User: A phenylalanine in a loop, with a leucine beside it and glutamates nearby, marks this site on the DUF3060 domain-containing protein from Streptomyces tanashiensis. What does an antibody Fv need there?

Target: MAVDASRLTHTCAAADSVKVTAESAKVTLLGACASVVVEGLNNRLWVTATKVLEFTLFSEDNVAFCRSFPDDVTVMGLRNLPIACRER

Starting Fv: VH: QVQLVQSGAEVKKPGSSVKVSCKASGGSFSLRLISWVRQAPGQGLEYLGWIYYHSLEAKYNEKFKGRVTITADKSTSTAYMELSSLRSEDTAVYYCARYDLPSGRTGDYREYWGQGTMVTVSS VL: DVVMTQSPLSLPVTLGQPASISCRSSQSLLRSDGENELYWFQQRPGQSPRRLIYKGSNLASGVPDRFSGSGSGTDFTLKISRVEAEDVGVYYCMQLLQAPLTFGQGTKLEIK

The two are predicted to dock like this:
Amino acid sequence: MAVDASRLTHTCAAADSVKVTAESAKVTLLGACASVVVEGLNNRLWVTATKVLEFTLFSEDNVAFCRSFPDDVTVMGLRNLPIACRER
Amino acid sequence: QVQLVQSGAEVKKPGSSVKVSCKASGGSFSLRLISWVRQAPGQGLEYLGWIYYHSLEAKYNEKFKGRVTITADKSTSTAYMELSSLRSEDTAVYYCARYDLPSGRTGDYREYWGQGTMVTVSS
Amino acid sequence: DVVMTQSPLSLPVTLGQPASISCRSSQSLLRSDGENELYWFQQRPGQSPRRLIYKGSNLASGVPDRFSGSGSGTDFTLKISRVEAEDVGVYYCMQLLQAPLTFGQGTKLEIK
């Protein structure tokens, strides 16, 4: 991901795997993704649906807002925050 | 032409501290992490912890909690690992490793290792 | 902590013959997208470690294709199809799934 990419909208097909490596991007994911993997810095994601949501060991200061619960959520790295991504 | 150059070997007494430096140079990828790994004579590899280069925030292996401090100085591209309250079992070669990520979306991260620093703890 | 257990710990091999090293983790390293956070390293005598395999089965740049990784979940294997003299050293598996990052005990490969 380019540092200057400020906004991206992508519509997932069911087999789509998305990896976010940008810095300070706003990413909107429509449809249902197979996976969403965040490795970048200070990104904001709006995720309609995904089977997997993952913040990798290399990710820092990212926030993801989920419209529906992923099957699996993994949070690594520093200060990554999944909002409405898990049942309590 | 990436290089990681560590400070020289040290001999320390039990109860003292050691601070090992690791200077990074070169590379076309974004430096994301610097980690510290040690290897006692005839033994395996063990992580001490790492520092996130962007935020300068460190994470530590719980085994070393309270004894290890990892820092970095961006102006000199140098990371430091300080181990306090040294014991004879801390005798080891200490390595730094750096993890660089590509600026694009594809490809593997790049991993580079320092030459190692022998730290001997004896009375 | 994720415990990584290697077998065998010592592996004498005749030049030109295959070698196989096993690694087992105390919990699954498989992510739902099918990737495993399992890595193999080689340490030749007197040298720093070198990464051979990343994410279970992918060959790192500059590594000969006689090395291969396989397995998934908790059980992983590093294979050398034909051992050469330069392959002498200690081989480690490592997990990158969660902190602290942990290595297996190492497998010393030596020529008979």

Expert: That residue is target Phe58. Every structure and binding effect here is computed, with none measured. Binder residues carry HC or LC for heavy or light chain, unprefixed residues are the target's, and numbering is sequential along each chain. Each candidate is compared with the reference, the best design so far.

User: LC Asp33 only grazes Ser35 and Val37. Would LC p.Asp33Asn tighten or loosen the grip?

Expert: Tighten it, by prediction, so this becomes the reference. The pose shifts, and LC Asn33 rests on Val52 and hydrogen-bonds to Glu54. A neutral amide probably suits that acidic neighbour better than another negative charge.

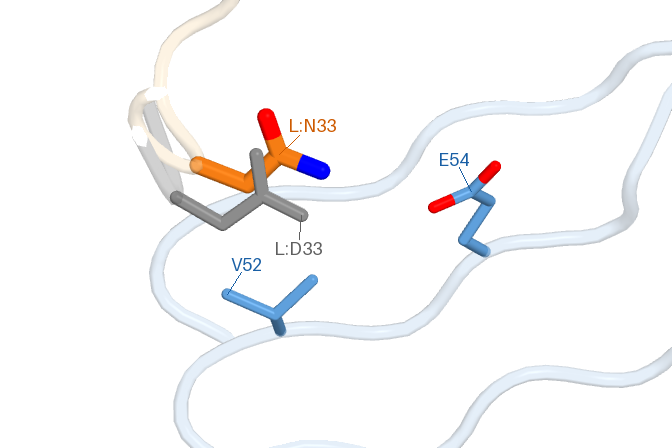
LC p.Asp33Asn with the old binder overlaid on the new pose: old side chain gray, new orange, target Val52 and Glu54 blue. Only one of the repeated predictions is pictured each time, with dashes for its possible hydrogen bonds; the text follows the consensus of the predictions, so the two can differ.

User: HC Glu57 touches Leu78 and salt-bridges Arg79, while HC Leu101 lies against Glu39 and Phe58. True or false: HC p.Glu57Trp + HC p.Leu101Asn makes a weaker binder.

Expert: True, it is predicted to be far weaker. HC Trp57 keeps Leu78 without the salt bridge, and HC Asn101 only skims Lys19 and Glu39. Losing nonpolar cover on Phe58 may matter, but the two effects are not separated.

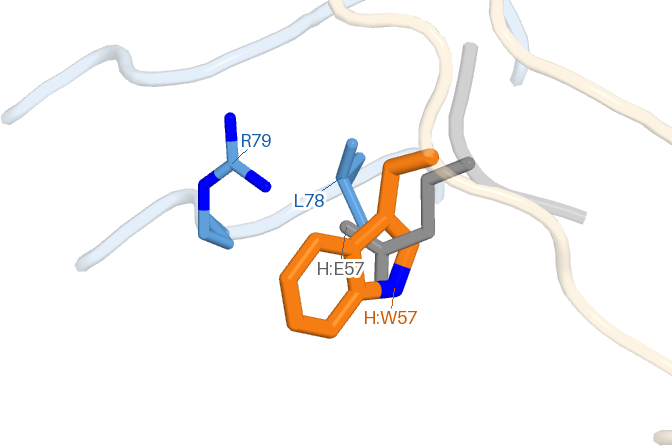
HC p.Glu57Trp beside target Leu78 and Arg79.

User: HC His54 rests on Leu41. If I order HC p.His54Ser, should I expect better or worse binding?

Expert: Neither; expect about the same, so the reference stays. HC Ser54 still meets Leu41, suggesting that this contact needs no ring.

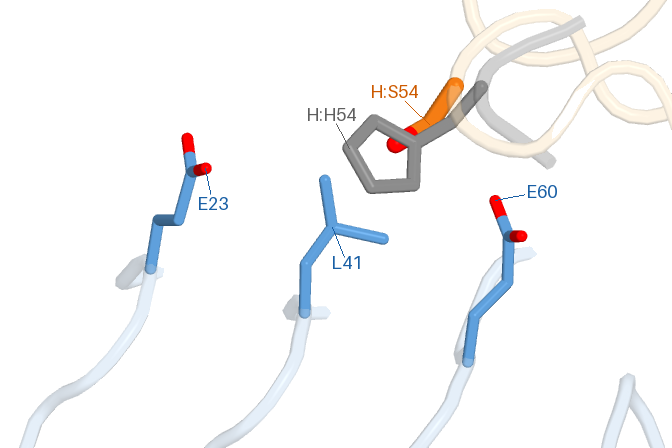
HC p.His54Ser with target Glu23, Leu41 and Glu60.

User: HC Leu31 has no stable contact, HC Leu33 touches Leu57 and Phe58, and HC His54 touches Leu41. Is HC p.Leu31Gly + HC p.Leu33Ile + HC p.His54Tyr bad news?

Expert: Yes, predicted binding suffers. HC Gly31 remains unengaged, HC Ile33 keeps both partners, and HC Tyr54 adds Glu60. Elsewhere, LC Arg31 gains Met76 and LC Asn33 loses Val52. These contacts point to no clear cause.

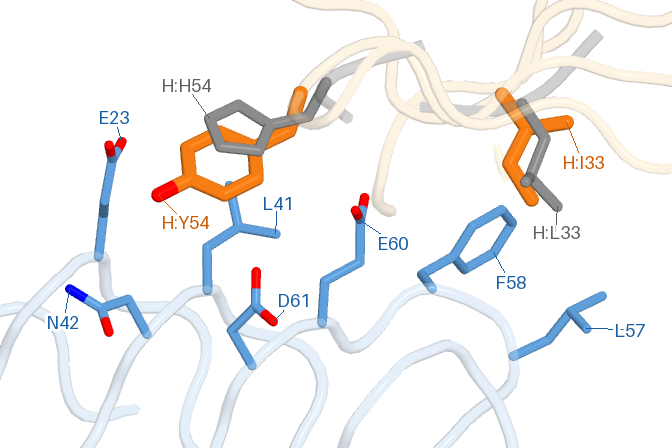
HC p.His54Tyr + HC p.Leu33Ile among target residues including Leu41, Leu57, Phe58 and Glu60.

User: Would HC p.Leu101Tyr, replacing the leucine against Glu39 and Phe58, lose grip?

Expert: Yes, the modelled grip loosens. HC Tyr101 meets Thr21 and Glu39 and hydrogen-bonds to the latter, but leaves Phe58. The larger, more polar ring apparently fits less well than leucine, despite the added bond.

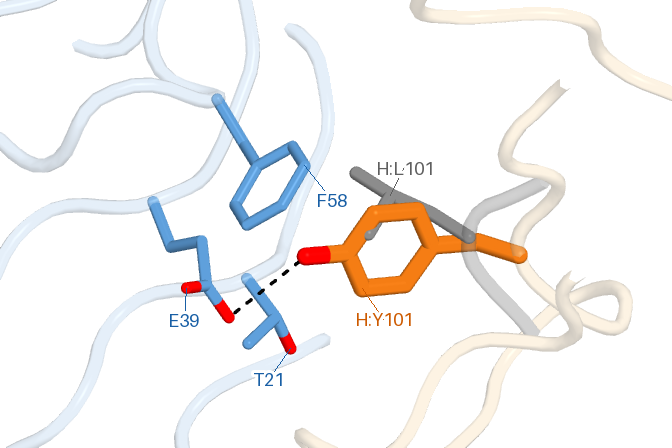
HC p.Leu101Tyr with target Thr21, Glu39 and Phe58, the old binder overlaid on the new pose.

User: HC Pro102 has no stable contact, and LC Arg31 lies against Glu54 in a salt bridge. Would HC p.Pro102Ile + LC p.Arg31Leu tighten or loosen the hold?

Expert: Loosen it, in the prediction. HC Ile102 finds no partner, LC Leu31 merely brushes Glu54, and neighbouring LC Ser32 and LC Asn33 lose Asp72 and Val52, respectively. The missing charge pair is a plausible cause, though removing proline could also alter its loop.

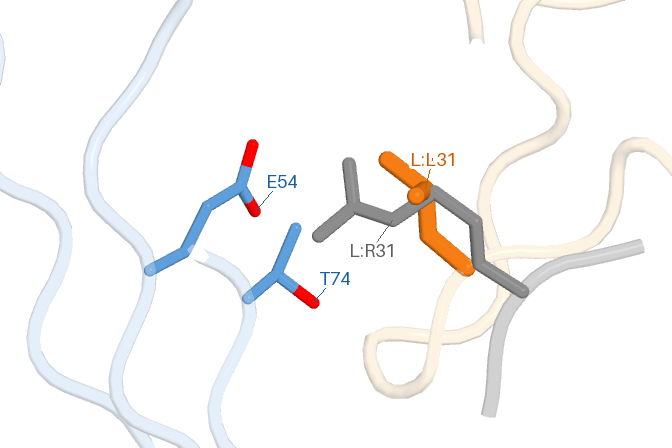
LC p.Arg31Leu near target Glu54 and Thr74.

User: HC Leu33 touches Leu57, HC Leu101 touches Glu39, and both meet Phe58. True or false: HC p.Leu33Ile + HC p.Leu101Tyr weakens binding.

Expert: True, computed binding weakens. Both new side chains keep those partners, while LC Lys55 comes near the like-charged Lys19. The packing does not explain the drop, though it agrees with the result for that tyrosine alone.

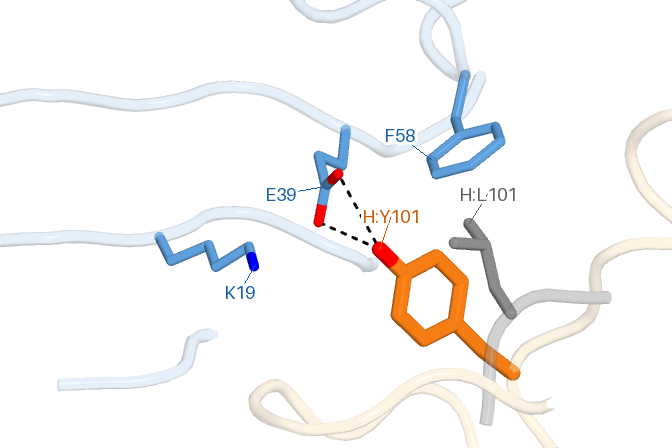
HC p.Leu101Tyr with target Lys19, Glu39 and Phe58.

User: HC Ser55 hydrogen-bonds to Glu60. Does HC p.Ser55Tyr bind better or worse than the reference?

Expert: Far worse; predicted binding drops steeply. HC Tyr55 loses the bond and lies against Asp61. A large ring probably cannot settle where the small serine sits.

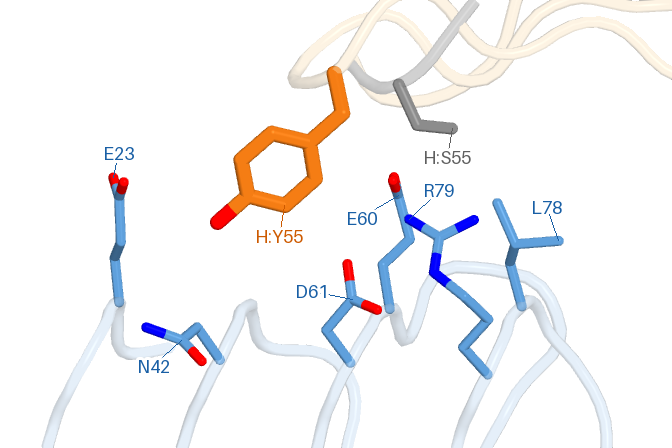
HC p.Ser55Tyr among target residues including Glu60, Asp61, Leu78 and Arg79.

User: HC Thr106 has no lasting contact, and HC Tyr109 leans on Phe58. Frankly, is HC p.Thr106Asp + HC p.Tyr109Lys bad news?

Expert: No, good news: predicted binding rises, and both substitutions enter the reference. Neither new residue holds a steady contact here, but the pose shifts. HC Arg32 salt-bridges Glu60, LC Arg31 reaches Thr56, and LC Ser32 switches its hydrogen bond from Asp72 to Ser35, while HC Ser55 loses its bond to Glu60. The benefit may be indirect, and neither substitution can claim it alone.

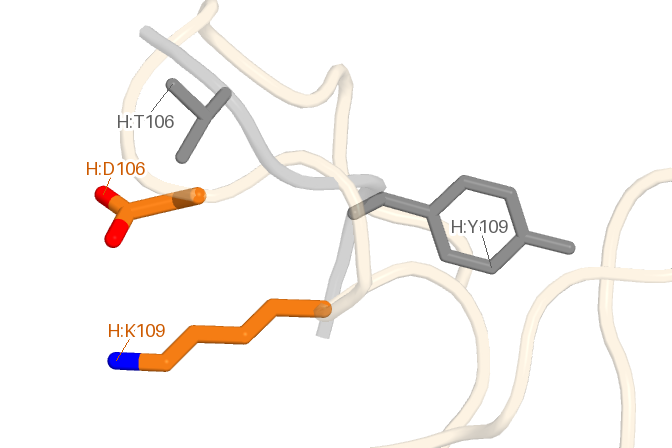
HC p.Thr106Asp + HC p.Tyr109Lys, the old binder overlaid on the new pose, with no target residue near enough to draw.

User: HC Glu57 still touches Leu78 and pairs with Arg79. Would HC p.Glu57Ser lose grip?

Expert: No, the expected grip stays about the same, and the reference is unchanged. HC Ser57 keeps Leu78, so the salt bridge looks dispensable.

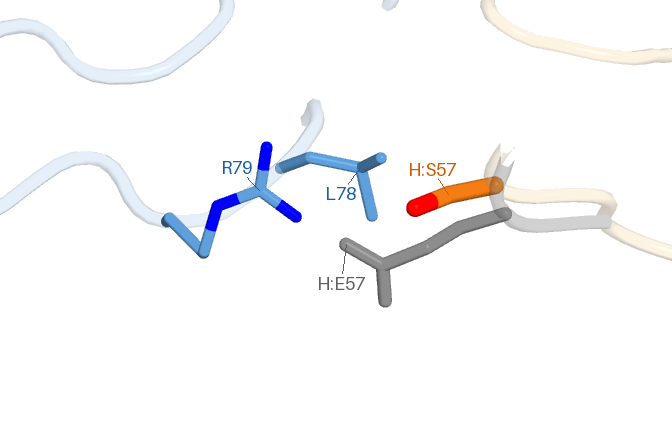
HC p.Glu57Ser beside target Leu78 and Arg79.

User: HC Arg32 hydrogen-bonds to the Phe58 backbone and pairs with Glu60; HC Ser55 now only skims Glu60, Leu78 and Arg79. Would HC p.Arg32Gln + HC p.Ser55Pro tighten or loosen the grip?

Expert: Loosen it greatly, by prediction. No reliable pose emerges, so new contacts cannot be read. Glutamine removes a charge and proline constrains the backbone, and either could be responsible.

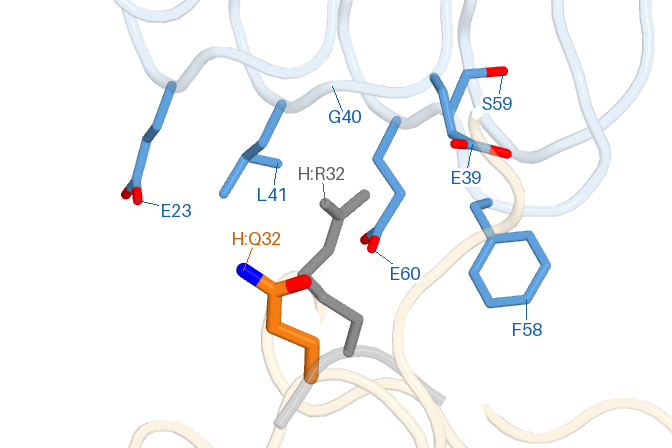
HC p.Arg32Gln overlaid on the earlier pose, near target Glu39, Phe58 and Glu60.

User: HC Arg32 holds Phe58 and Glu60, LC Arg31 holds Glu54 and Thr56, and LC Glu35 pairs with Lys19. True or false: HC p.Arg32Phe + LC p.Arg31Ser + LC p.Glu35Asp makes a weaker binder.

Expert: True, far weaker as modelled. HC Phe32 and LC Asp35 have no stable partners, and LC Ser31 hardly reaches Glu54. Losing the salt bridges together probably explains it, with each share unknown.

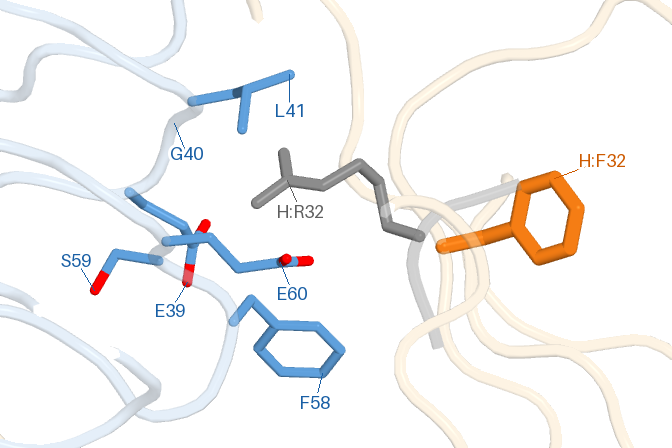
HC p.Arg32Phe near target Glu39, Leu41, Phe58 and Glu60.

User: LC p.Arg31Asn changes only the arginine that pairs with Glu54 and touches Thr56. Better or worse binding?

Expert: Much worse, the prediction says. LC Asn31 only grazes Glu54, and new hydrogen bonds from its neighbours do not compensate. This single substitution suggests that arginine's reach and positive charge matter here.

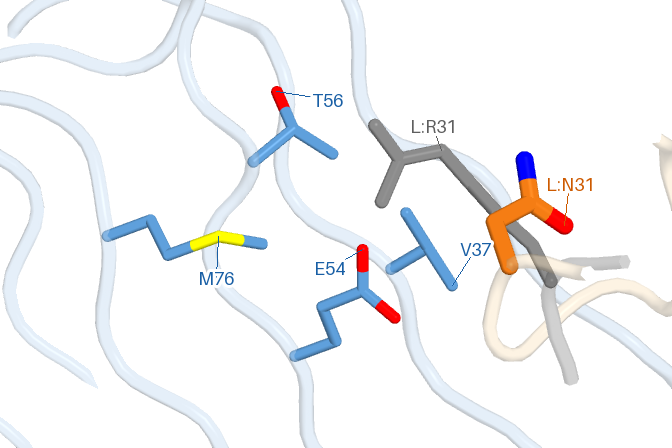
LC p.Arg31Asn with target Val37, Glu54, Thr56 and Met76.

User: HC Tyr52 hydrogen-bonds to the Leu57 backbone and lies against Glu60 and Leu78, while HC Asp100 has no stable contact. Is HC p.Tyr52Asn + HC p.Asp100Lys bad news?

Expert: Yes, predicted binding suffers badly, and the pose is too uncertain to interpret. Losing the ring may remove useful packing, or the charge reversal may disturb the third heavy-chain binding loop.

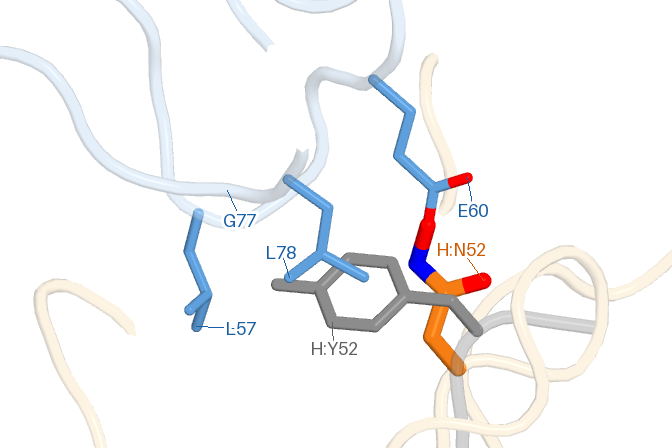
HC p.Tyr52Asn with target Leu57, Glu60, Gly77 and Leu78.

User: Take that same HC Tyr52, plus HC His54 on Leu41 and HC Glu57 on Leu78 and Arg79. Would HC p.Tyr52Phe + HC p.His54Arg + HC p.Glu57Ile lose grip?

Expert: No, the modelled grip tightens, and all three join the reference. HC Phe52 gives up the hydrogen bond but covers Glu60, Gly77 and Leu78. HC Arg54 keeps Leu41 and HC Ile57 keeps Leu78. Elsewhere, HC Arg32 regains Leu41 and the HC Gly104 backbone bonds to Thr21. More nonpolar surroundings may suit Leu78, though no substitution is isolated.

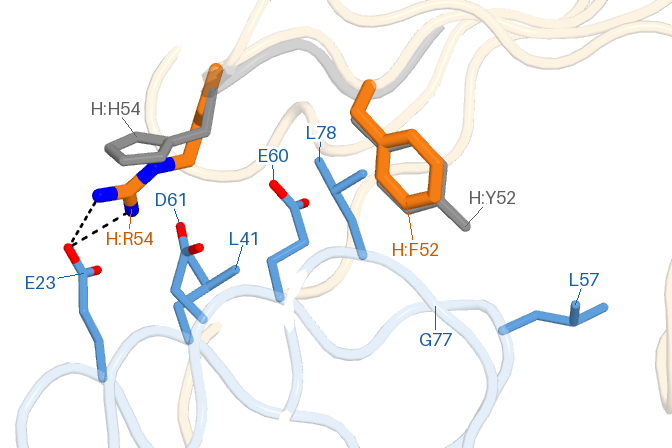
HC p.Tyr52Phe + HC p.His54Arg near target Leu41, Leu57, Glu60, Gly77 and Leu78.

User: HC Trp50 rests on Leu57, LC Arg31 holds Glu54 and Thr56, and LC Leu97 brushes Glu54, Leu57 and Met76. Would HC p.Trp50Val + LC p.Arg31Lys + LC p.Leu97Met tighten or loosen the hold?

Expert: Loosen it sharply, as computed. LC Lys31 keeps the salt bridge but not Thr56, while HC Val50 and LC Met97 lack steady contacts. The pose shifts, breaking the links from HC Arg32 to Glu60 and HC Gly104 to Thr21. Tryptophan's bulk may help seat the binder, but the other substitutions could contribute.

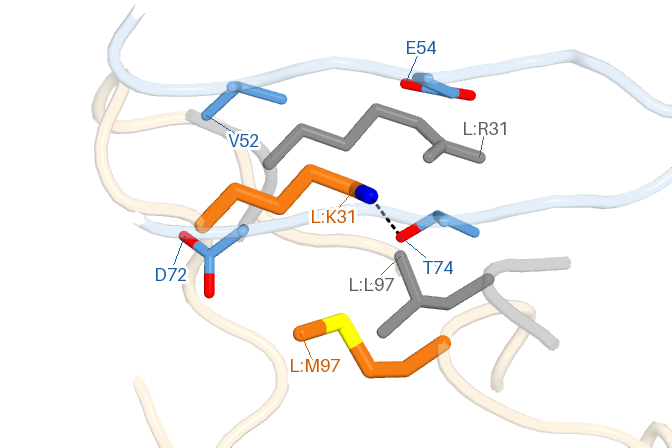
LC p.Arg31Lys + LC p.Leu97Met with target Val52, Glu54, Asp72 and Thr74, the old binder overlaid on the new pose.

User: HC Tyr99 touches Phe58, HC Leu101 touches Glu39 and Phe58, and LC Asn33 now meets Val37. True or false: HC p.Tyr99Val + HC p.Leu101Tyr + LC p.Asn33Thr weakens binding.

Expert: True, predicted binding weakens. LC Thr33 keeps Val37, but HC Val99 loses contact and HC Tyr101 scarcely reaches Phe58. HC Lys109 also loses Glu39 and Phe58, which it engages in the current reference. Uncovering Phe58 is a likely cost.

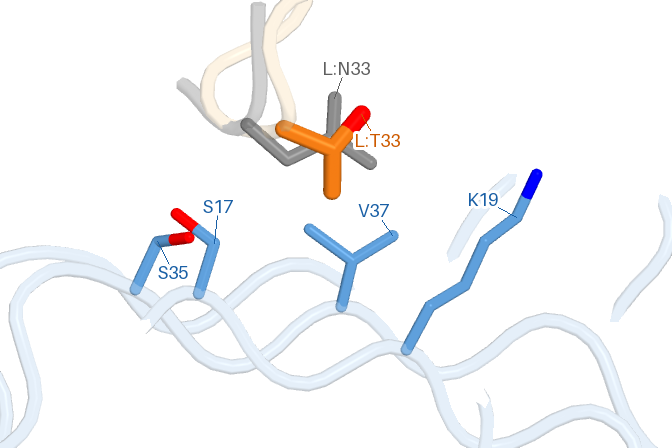
LC p.Asn33Thr with target Ser17, Lys19, Ser35 and Val37.

User: Which design comes out best overall?

Expert: The one carrying LC p.Asp33Asn + HC p.Thr106Asp + HC p.Tyr109Lys + HC p.Tyr52Phe + HC p.His54Arg + HC p.Glu57Ile. It is predicted to bind far better than the start, with a confidently modelled interface.

Final Fv: VH: QVQLVQSGAEVKKPGSSVKVSCKASGGSFSLRLISWVRQAPGQGLEYLGWIFYRSLIAKYNEKFKGRVTITADKSTSTAYMELSSLRSEDTAVYYCARYDLPSGRDGDKREYWGQGTMVTVSS VL: DVVMTQSPLSLPVTLGQPASISCRSSQSLLRSNGENELYWFQQRPGQSPRRLIYKGSNLASGVPDRFSGSGSGTDFTLKISRVEAEDVGVYYCMQLLQAPLTFGQGTKLEIK

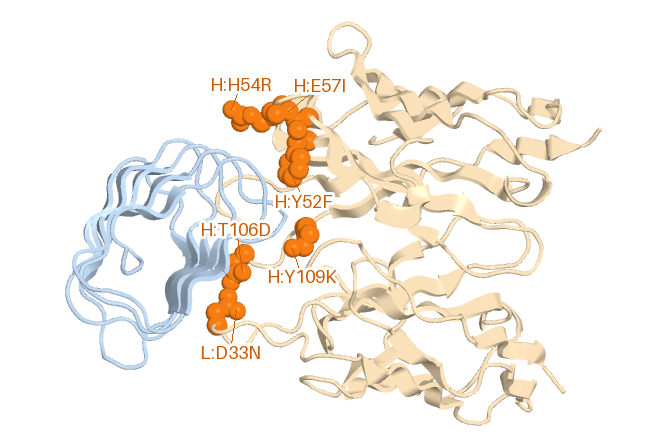
The final complex, target pale blue and binder pale orange, with side chains that differ from the start as orange spheres.

User: So what does this target want from a binder?

Expert: The predictions favor a nonpolar centre: HC Leu33, HC Tyr99 and HC Leu101 around Phe58, HC Trp50 on Leu57, and HC Phe52 and HC Ile57 on Leu78. Around it they favor complementary charges, most clearly LC Arg31 against Glu54, beside a neutral LC Asn33. HC Arg32, which pairs with Glu60 and bonds to the target backbone, also looks important, though it is only ever changed in combination. In the final model, HC Lys109 pairs with Glu39, and HC Asp106 and LC Glu35 pair with Lys19.

HC positions 54 and 57 appear more forgiving, since each accepts serine. The predictions disfavor tyrosine at HC 55 or HC 101, shorter uncharged replacements for LC Arg31, and combinations that remove HC Arg32 or the aromatic rings at HC 50, 52 or 99.